Q: The site on this target, an ABM domain-containing protein from Alphaproteobacteria, features an exposed valine where a helix gives way to a loop. The binder is an 82-residue minibinder.

The target sequence is MIRVTGEFRLPAESLGAATEPMARVIAASRVEPGCLGYAYAQDVLEPGLFRVMESWTDRAALDAHFTRPHMKRWQEERAALGLTGRTVSAHVVGASEVL

The starting binder is QELSEEDQEYIIELLVRAAKKNPRGYRQVKLIAEAYFDDEMAEELEERLKELAGENGELSEESFDDEEFWELMEEVRERLHQ

The two are predicted to dock like this:
């Protein structure tokens, strides 16, 4: 299983306009083959800071995600919205345990 | 792979059925259609969702079924990427 974690920032003036584009790429990604989870969440202490959390069955599924039309569209939209500070990492993880 | 018009219509039916099973899923099904289909097909979904919204006062919550919603969404996933 592949776990993706990361963050990015959006300018305060872009937050309203970014909501629908973010909702769209999230909803579209959640129905991709091998997507086990996909979310962006705003940090409650820092307006405009978003935490990225994704889970994929394998690396092939994650690699295919970057070629999807909705992801290419999001890449253009987020650039126009002034997104900065994007850092994301992929982690190979074992079986999950319920806590 | 480009989906045939028949396949797109079938997926729209699945999305409408899913929205009937979980009204909180309306936004998700609309967003999926906007991401995967052309404007005409997404507008067709929108019109059908408006019809369901007009019926919500007559629908009982007993028709809601989260498990069936996720089963329908899994079929949507399979059909979108066949």
């Amino acid at each position: 299983m592949i776990r993706v974690t990361g963050e990015f920032r959006l300018p305060a003036e872009s937050l309203g306009a970014a909501t629908e584009p973010m909702a769209r790429v999230i909803a579209a990604s959640r129905v991709e083959p091998g997507c086990l989870g996909y979310a962006y969440a705003q940090d409650v202490l820092e307006p405009g800071l978003f935490r990225v959390m994704e889970s994929w069955t394998d690396r092939a599924a994650l690699d295919a995600h970057f070629t999807r039309p909705h992801m290419k569209r999001w890449q253009e939209e987020r650039a126009a919205l002034g997104l900065t500070g994007r850092t994301v990492s992929a982690h190979v993880v074992g079986a999950s345990e319920v806590l | 792979q480009e989906l045939s018009e028949e396949d797109q219509e079938y997926i729209i039916e699945l999305l409408v059925r899913a929205a009937k099973k979980n009204p909180r899923g309306y936004r998700q099904v609309k967003l999926i259609a906007e991401a995967y289909f052309d404007d005409e097909m997404a507008e067709e979904l929108e019109e059908r969702l408006k019809e369901l919204a007009g019926e919500n006062g007559e629908l009982s919550e007993e028709s809601f079924d989260d498990e069936e919603f996720w089963e329908l969404m899994e079929e949507v996933r399979e059909r979108l990427h066949q």

How do they meet?

A: Every structure and binding effect here is a model's prediction, not a measurement. The valine is target V31. From the binder's second helix, L31 and I32 lie along the target's helix, and Y36 packs on target A28, V31 and H70. From its fourth helix, R77 and H81 hydrogen-bond to the target backbone around V31. Each round makes replacements in the parent, the best binder so far.

Q: The first round is E2N, R27Y and E74A. Binder R27 forms a salt bridge with target E20, while the glutamates have no steady contact. What happens?

A: The round is predicted to improve binding, and this becomes the parent. Y27 packs on target A23. Binder E34 gains a salt bridge with target R73 and binder W70 packs on target R30, though Y36, R77 and H81 each lose a contact. A ring covering alanine may be worth more than an exposed charge pair, but no replacement is tested alone.

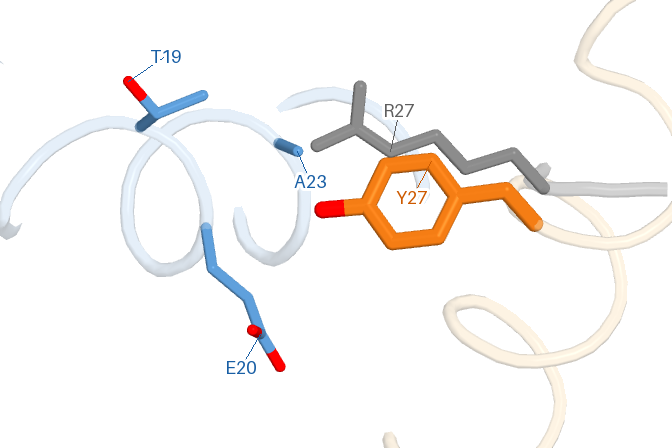
R27Y beside target T19, E20 and A23, with the old side chain gray, the new one orange and the target's residues blue. These views use one predicted model apiece and draw its polar contacts as dashes; the text counts only contacts that most of the models share.

Q: Next come I32K, E34R and M73E. I32 packs on target A27 and V31, E34 pairs with target R73, and M73 grazes V31.

A: The predicted loss is large, with no reliable binding arrangement. Plausibly, charges sit poorly against that nonpolar patch, and an arginine at binder position 34 repels target R73.

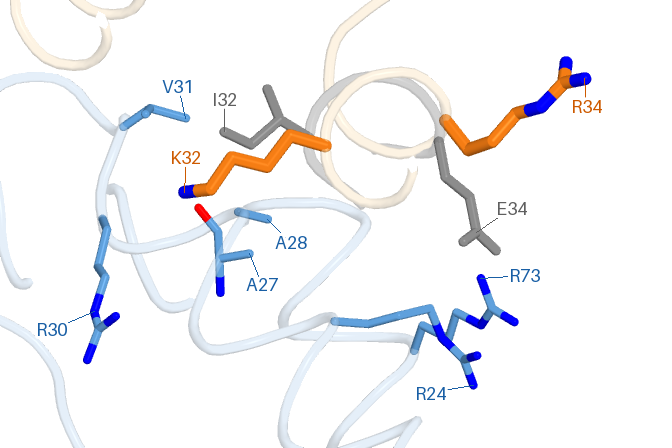
I32K and E34R laid onto the parent's pose, near target A27, V31 and R73.

Q: What about L31Y, E34D and Y36R? L31 rests on target A23, R24 and A27, E34 pairs with R73, and Y36 covers A28 and V31 while bonding to the A28 backbone.

A: They are predicted to destabilize the complex severely, leaving its geometry uncertain. Tyrosine may be too bulky for the leucine's place, aspartate has less reach, and arginine lacks a ring to cover the target.

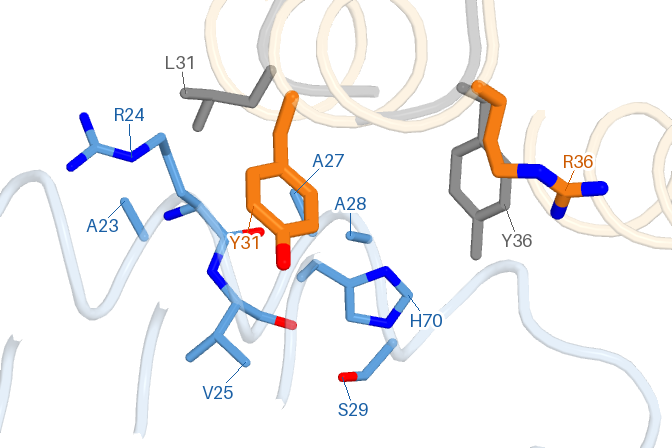
L31Y and Y36R overlaid on the parent's pose, with target A23, R24, A27, A28 and H70.

Q: Y27F, L31Y and R77W? Y27 and L31 share target A23, while R77 bonds to the backbone of target R30 and packs on V31 and E32.

A: The predicted effect is strongly negative, and the binder finds no convincing placement. Y27F removes only a hydroxyl, so the likelier causes are crowding by Y31 and the loss of arginine's hydrogen bonding.

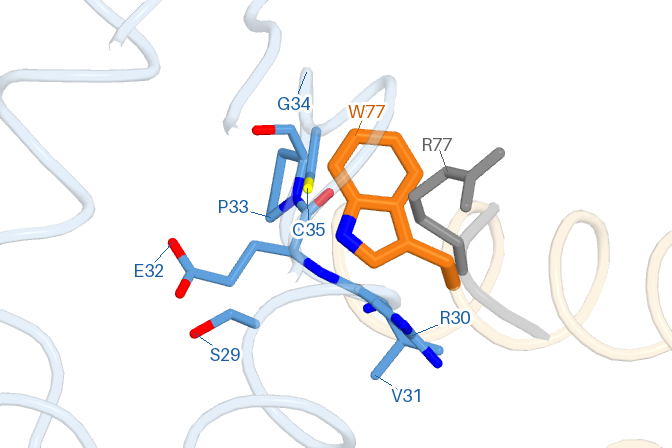
R77W superposed on the parent's pose, beside target R30, V31, E32 and P33.

Q: And I32H, R77F and H81Y? I32 covers target A27 and V31, R77 bonds to the R30 backbone, and H81 bonds to the V31 backbone and packs on P33.

A: These are predicted to impair binding, and the binder sits differently. F77 packs on target A27, A28 and V31. Y81 moves to target E20, A23, R24 and A27, with a backbone hydrogen bond to R24, and binder H32 only brushes A27. The rings find nonpolar surface, but apparently not enough to replace the grip near the loop.

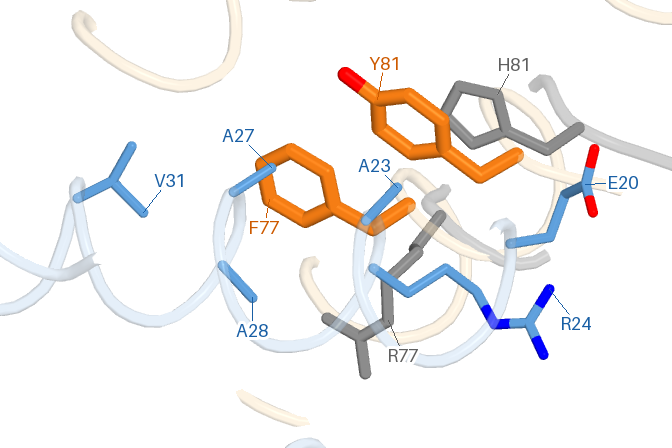
R77F and H81Y near target E20, A23, R24, A27, A28 and V31, with the old binder laid onto the new pose.

Q: Now L31F, I32V and R77V. L31 and I32 meet over target A27, and R77 holds the backbone of target R30.

A: A large predicted loss follows, without a dependable pose. Being hydrophobic may not suffice: phenylalanine is bulkier than leucine, and valine is shorter than isoleucine and cannot make arginine's side-chain bonds.

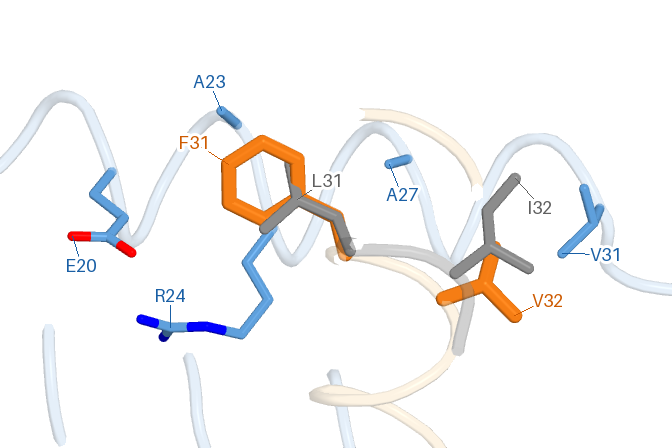
L31F and I32V with target A23, R24, A27 and V31.

Q: How about A35L, R77F and L80R? A35 lightly touches target A28, L80 grazes V31, and R77 lies across V31 and E32.

A: They are predicted to impair binding greatly, and no clear pose emerges. Leucine may overfill the alanine's space, while an arginine at binder position 80 evidently does not rescue this combination.

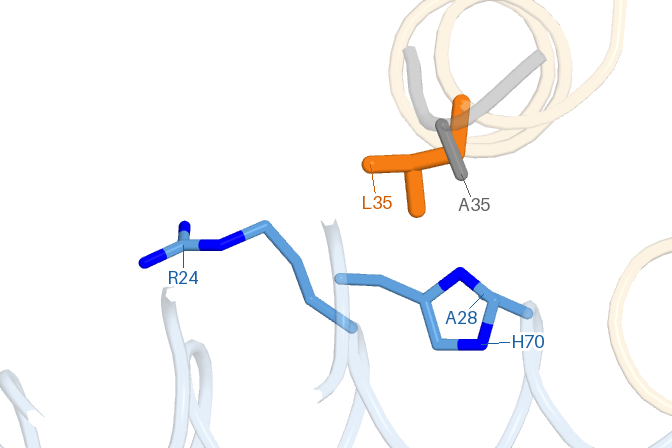
A35L placed on the parent's pose, near target R24, A28 and H70.

Q: Then Y36E, R77G and L80A. Y36 and R77 both bond to target backbone and pack on V31, which L80 only skims.

A: The complex is predicted to be much less stable, with no trustworthy arrangement. All three side chains shrink, probably uncovering target V31, and glycine can also loosen the binder's helix.

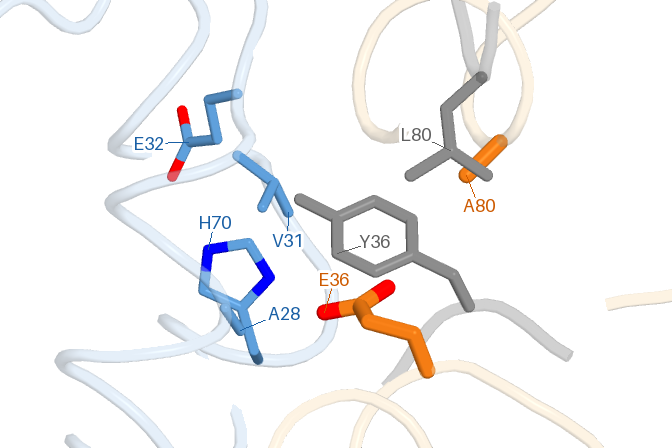
Y36E and L80A around target A28, V31, E32 and H70.

Q: L31D, I32P and L80I? L31 and I32 cover the target helix from A23 to V31, and L80 is at the edge of V31.

A: The predicted effect is heavily negative, and the pose is unresolved. Aspartate puts charge against the target's alanines, and proline likely disrupts the binder's second helix.

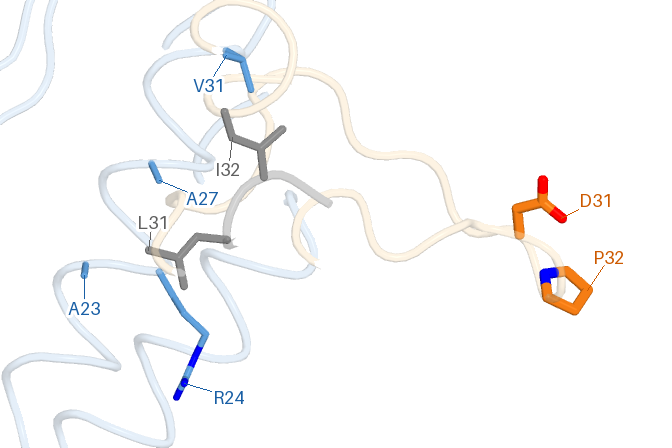
L31D and I32P set on the parent's pose, facing target A23, R24, A27 and V31.

Q: What of Y36L, R77K and L80R? Y36 bonds to the backbone of target A28, R77 to that of R30, and L80 brushes V31.

A: This is predicted to destabilize the complex sharply, with no settled placement. Leucine lacks tyrosine's hydroxyl, and lysine keeps the charge but not arginine's flat, multi-donor tip, so both backbone bonds may suffer.

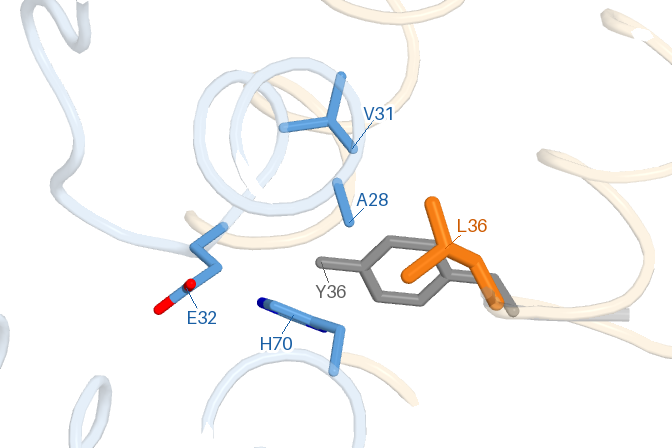
Y36L laid over the parent's pose, with target A28, V31, E32 and H70.

Q: Next are E6K, K50E and H81F. E6 and K50 make no steady contact, and H81 bonds to the backbone of target V31 and packs on P33.

A: The result is a predicted gain, and this becomes the parent. F81 packs on target E32 and P33, and binder R77 now bonds to the V31 backbone. Binder E34 gains packing on target R24 and Y36 regains target H70, while I32 loses V31. Phenylalanine probably suits the proline and leaves the backbone to R77, though the distant charge swaps may contribute.

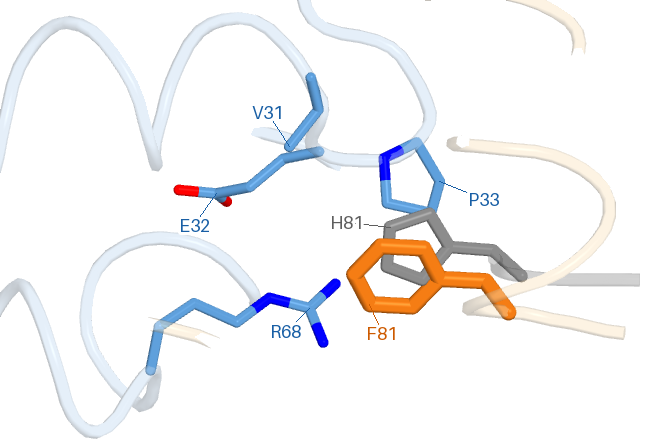
H81F beside target V31, E32, P33 and R68.

Q: From that parent, E34Y, A35L and R77E? E34 pairs with target R73 but lies near like-charged E20, A35 grazes A28 and H70, and R77 bonds to the backbone of R30, V31 and E32.

A: The predicted loss is severe, and no credible pose remains. Glutamate cannot donate hydrogen bonds to backbone carbonyls and may repel target E32. Tyrosine also forfeits the salt bridge.

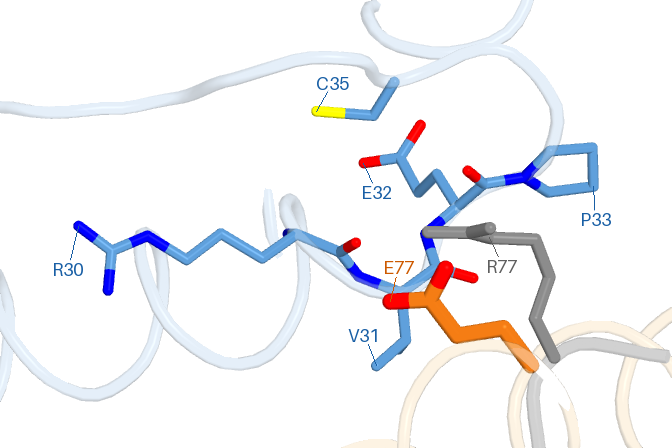
R77E overlaid on the parent's pose, near target R30, V31, E32, P33 and C35.

Q: V29L, D39E and F81H? Only F81 has steady contacts, with target E32 and P33.

A: The predicted effect is negative. H81 keeps that packing and bonds to the V31 backbone, and binder I32 and L80 pack on target V31. However, binder E34 loses target R24 and R73, and R77 loses P33. This supports phenylalanine over histidine, without isolating it.

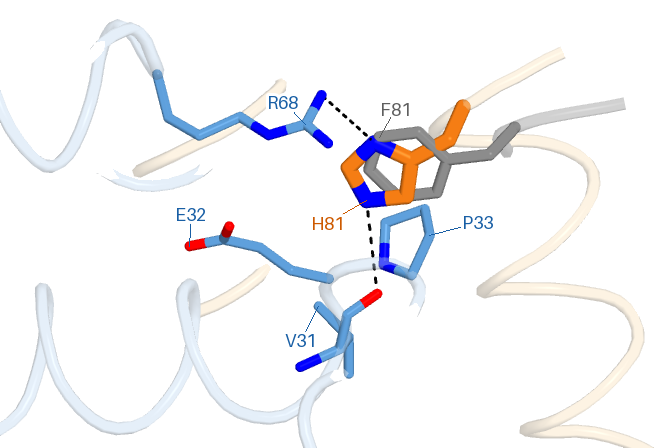
F81H next to target V31, E32, P33 and R68.

Q: And Y36Q, M73L and R77K? All three original residues pack on target V31, and Y36 and R77 also bond to target backbone.

A: They are predicted to impair binding badly, leaving no well-defined pose. Glutamine and lysine can donate hydrogen bonds, so shape and reach probably matter too. The share due to M73L is unknown.

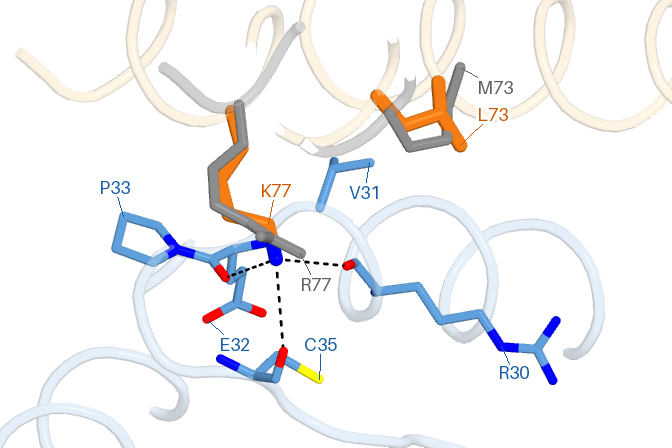
R77K and M73L with target R30, V31, E32 and P33.

Q: Q28R, L31E and R77K? Q28 skims target A27 and R30, L31 covers A23, R24 and A27, and R77 holds the backbone from R30 to E32.

A: A major predicted loss results, with the binder's placement uncertain. Besides the lysine, glutamate brings charge to a nonpolar patch, and the new arginine may repel target R30.

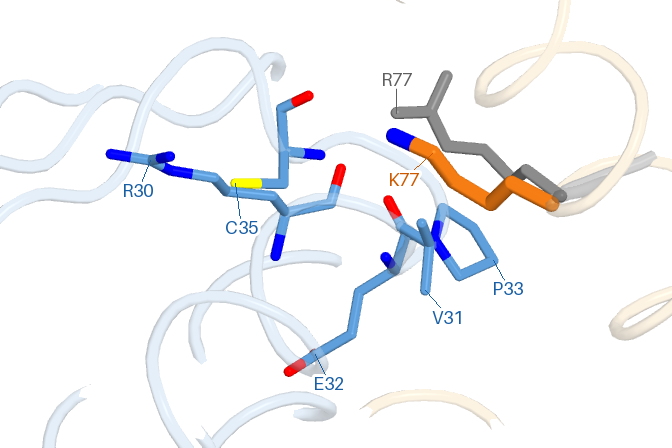
R77K superposed on the parent's pose, along target R30, V31, E32 and P33.

Q: What about Y27W, R77L and F81P? Y27 rests on target A23, and R77 and F81 share target E32 and P33.

A: The predicted effect is steeply negative, and no pose is dependable. Leucine cannot reproduce arginine's bonds and proline offers less surface, which could release the target loop whatever tryptophan does.

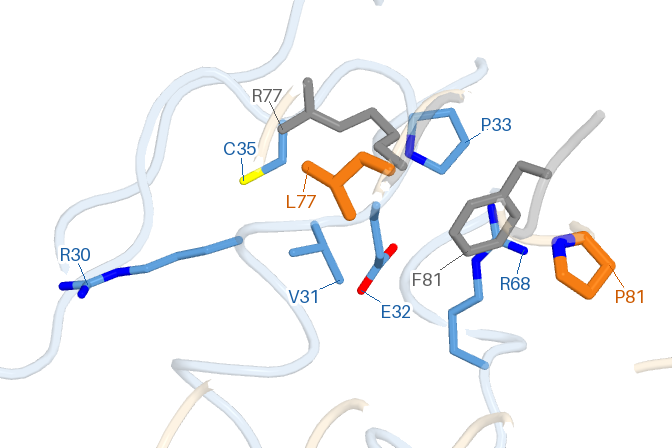
R77L and F81P placed on the parent's pose, near target V31, E32, P33 and R68.

Q: Y27Q, A35G and Y36S? Y27 packs on target A23, A35 brushes A28 and H70, and Y36 covers A28, V31 and H70.

A: These are predicted to destabilize the complex greatly, with no reliable geometry even though R77 stays. Serine keeps a hydroxyl without tyrosine's reach, both rings are gone, and glycine may weaken the helix.

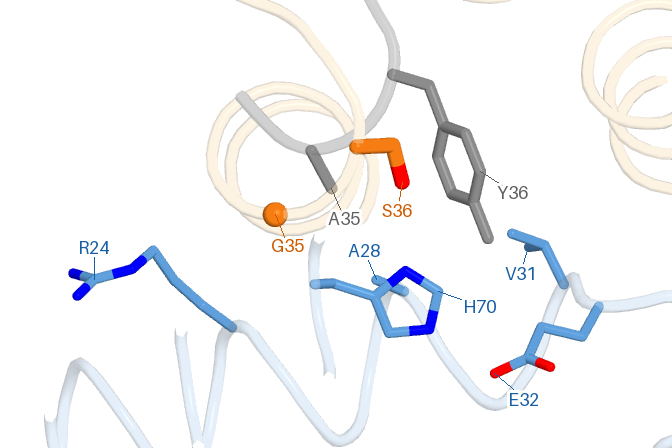
Y36S and A35G beside target R24, A28, V31 and H70.

Q: Y27R, F69Y and L72I? Y27 packs on target A23, and the other two have no steady contact.

A: The round gives a predicted loss. R27 restores the salt bridge with target E20, and binder I32 and F81 pick up target V31 and R68, but binder E34 loses target R24 and R73. As in the first round, tyrosine fares better, perhaps by seating the helix so that E34 reaches its partner.

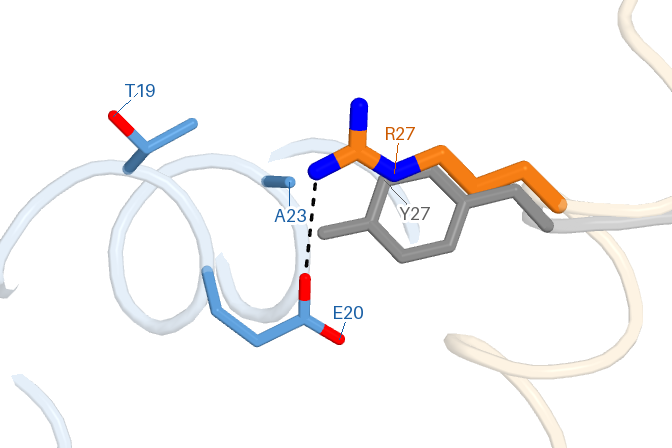
Y27R near target T19, E20 and A23.

Q: And Y26I, W70D and E71K? W70 packs on target R30, while Y26 and E71 have no steady contact.

A: They are predicted to impair binding. D70 makes no steady contact, despite a charge opposite to target R30. Binder I32 and F81 again gain target V31 and R68, but E34 loses its salt bridge and R77 loses its bond to target E32 and packing on P33. Tryptophan's broad face probably suits the arginine better, though the other replacements could affect the binder's fold.

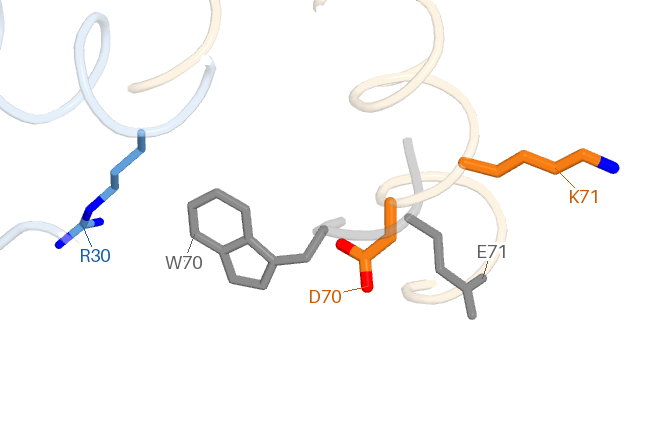
W70D and E71K with target R30.

Q: Which design comes out best overall?

A: The one from the eleventh round, carrying E2N, E6K, R27Y, K50E, E74A and H81F. It is predicted to bind better than the start, with a confidently modelled interface.

Its sequence is QNLSEKDQEYIIELLVRAAKKNPRGYYQVKLIAEAYFDDEMAEELEERLEELAGENGELSEESFDDEEFWELMAEVRERLFQ

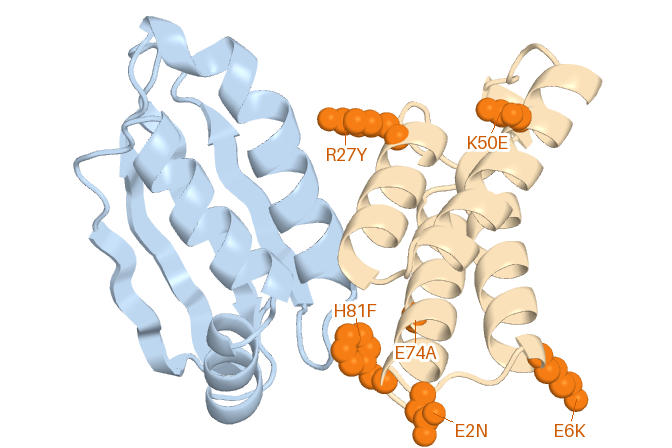
The final complex, with the target pale blue, the binder pale orange and side chains that differ from the start as orange spheres.

Q: What does this target want from a binder?

A: The predictions favor nonpolar cover along the target helix, with hydrogen bonds to the backbone at its end. On the binder, that means tyrosine at 27 over target A23, leucine at 31 and isoleucine at 32 over A27, and tyrosine at 36 against A28, V31 and H70. Arginine at 77 bonds to the backbone of target R30, V31 and E32, and every variant without it is predicted to bind less well. Around these, glutamate at binder position 34 pairs with target R73, tryptophan at 70 covers R30, methionine at 73 meets V31, and phenylalanine at 81 rests on P33.

The predictions disfavor charges or larger rings at binder position 31, charge at 32, bulk at 35, loss of the tyrosine at 36, and proline or glycine in the contacting helices. Since replacements always come in groups, these preferences are inferences from recurring patterns.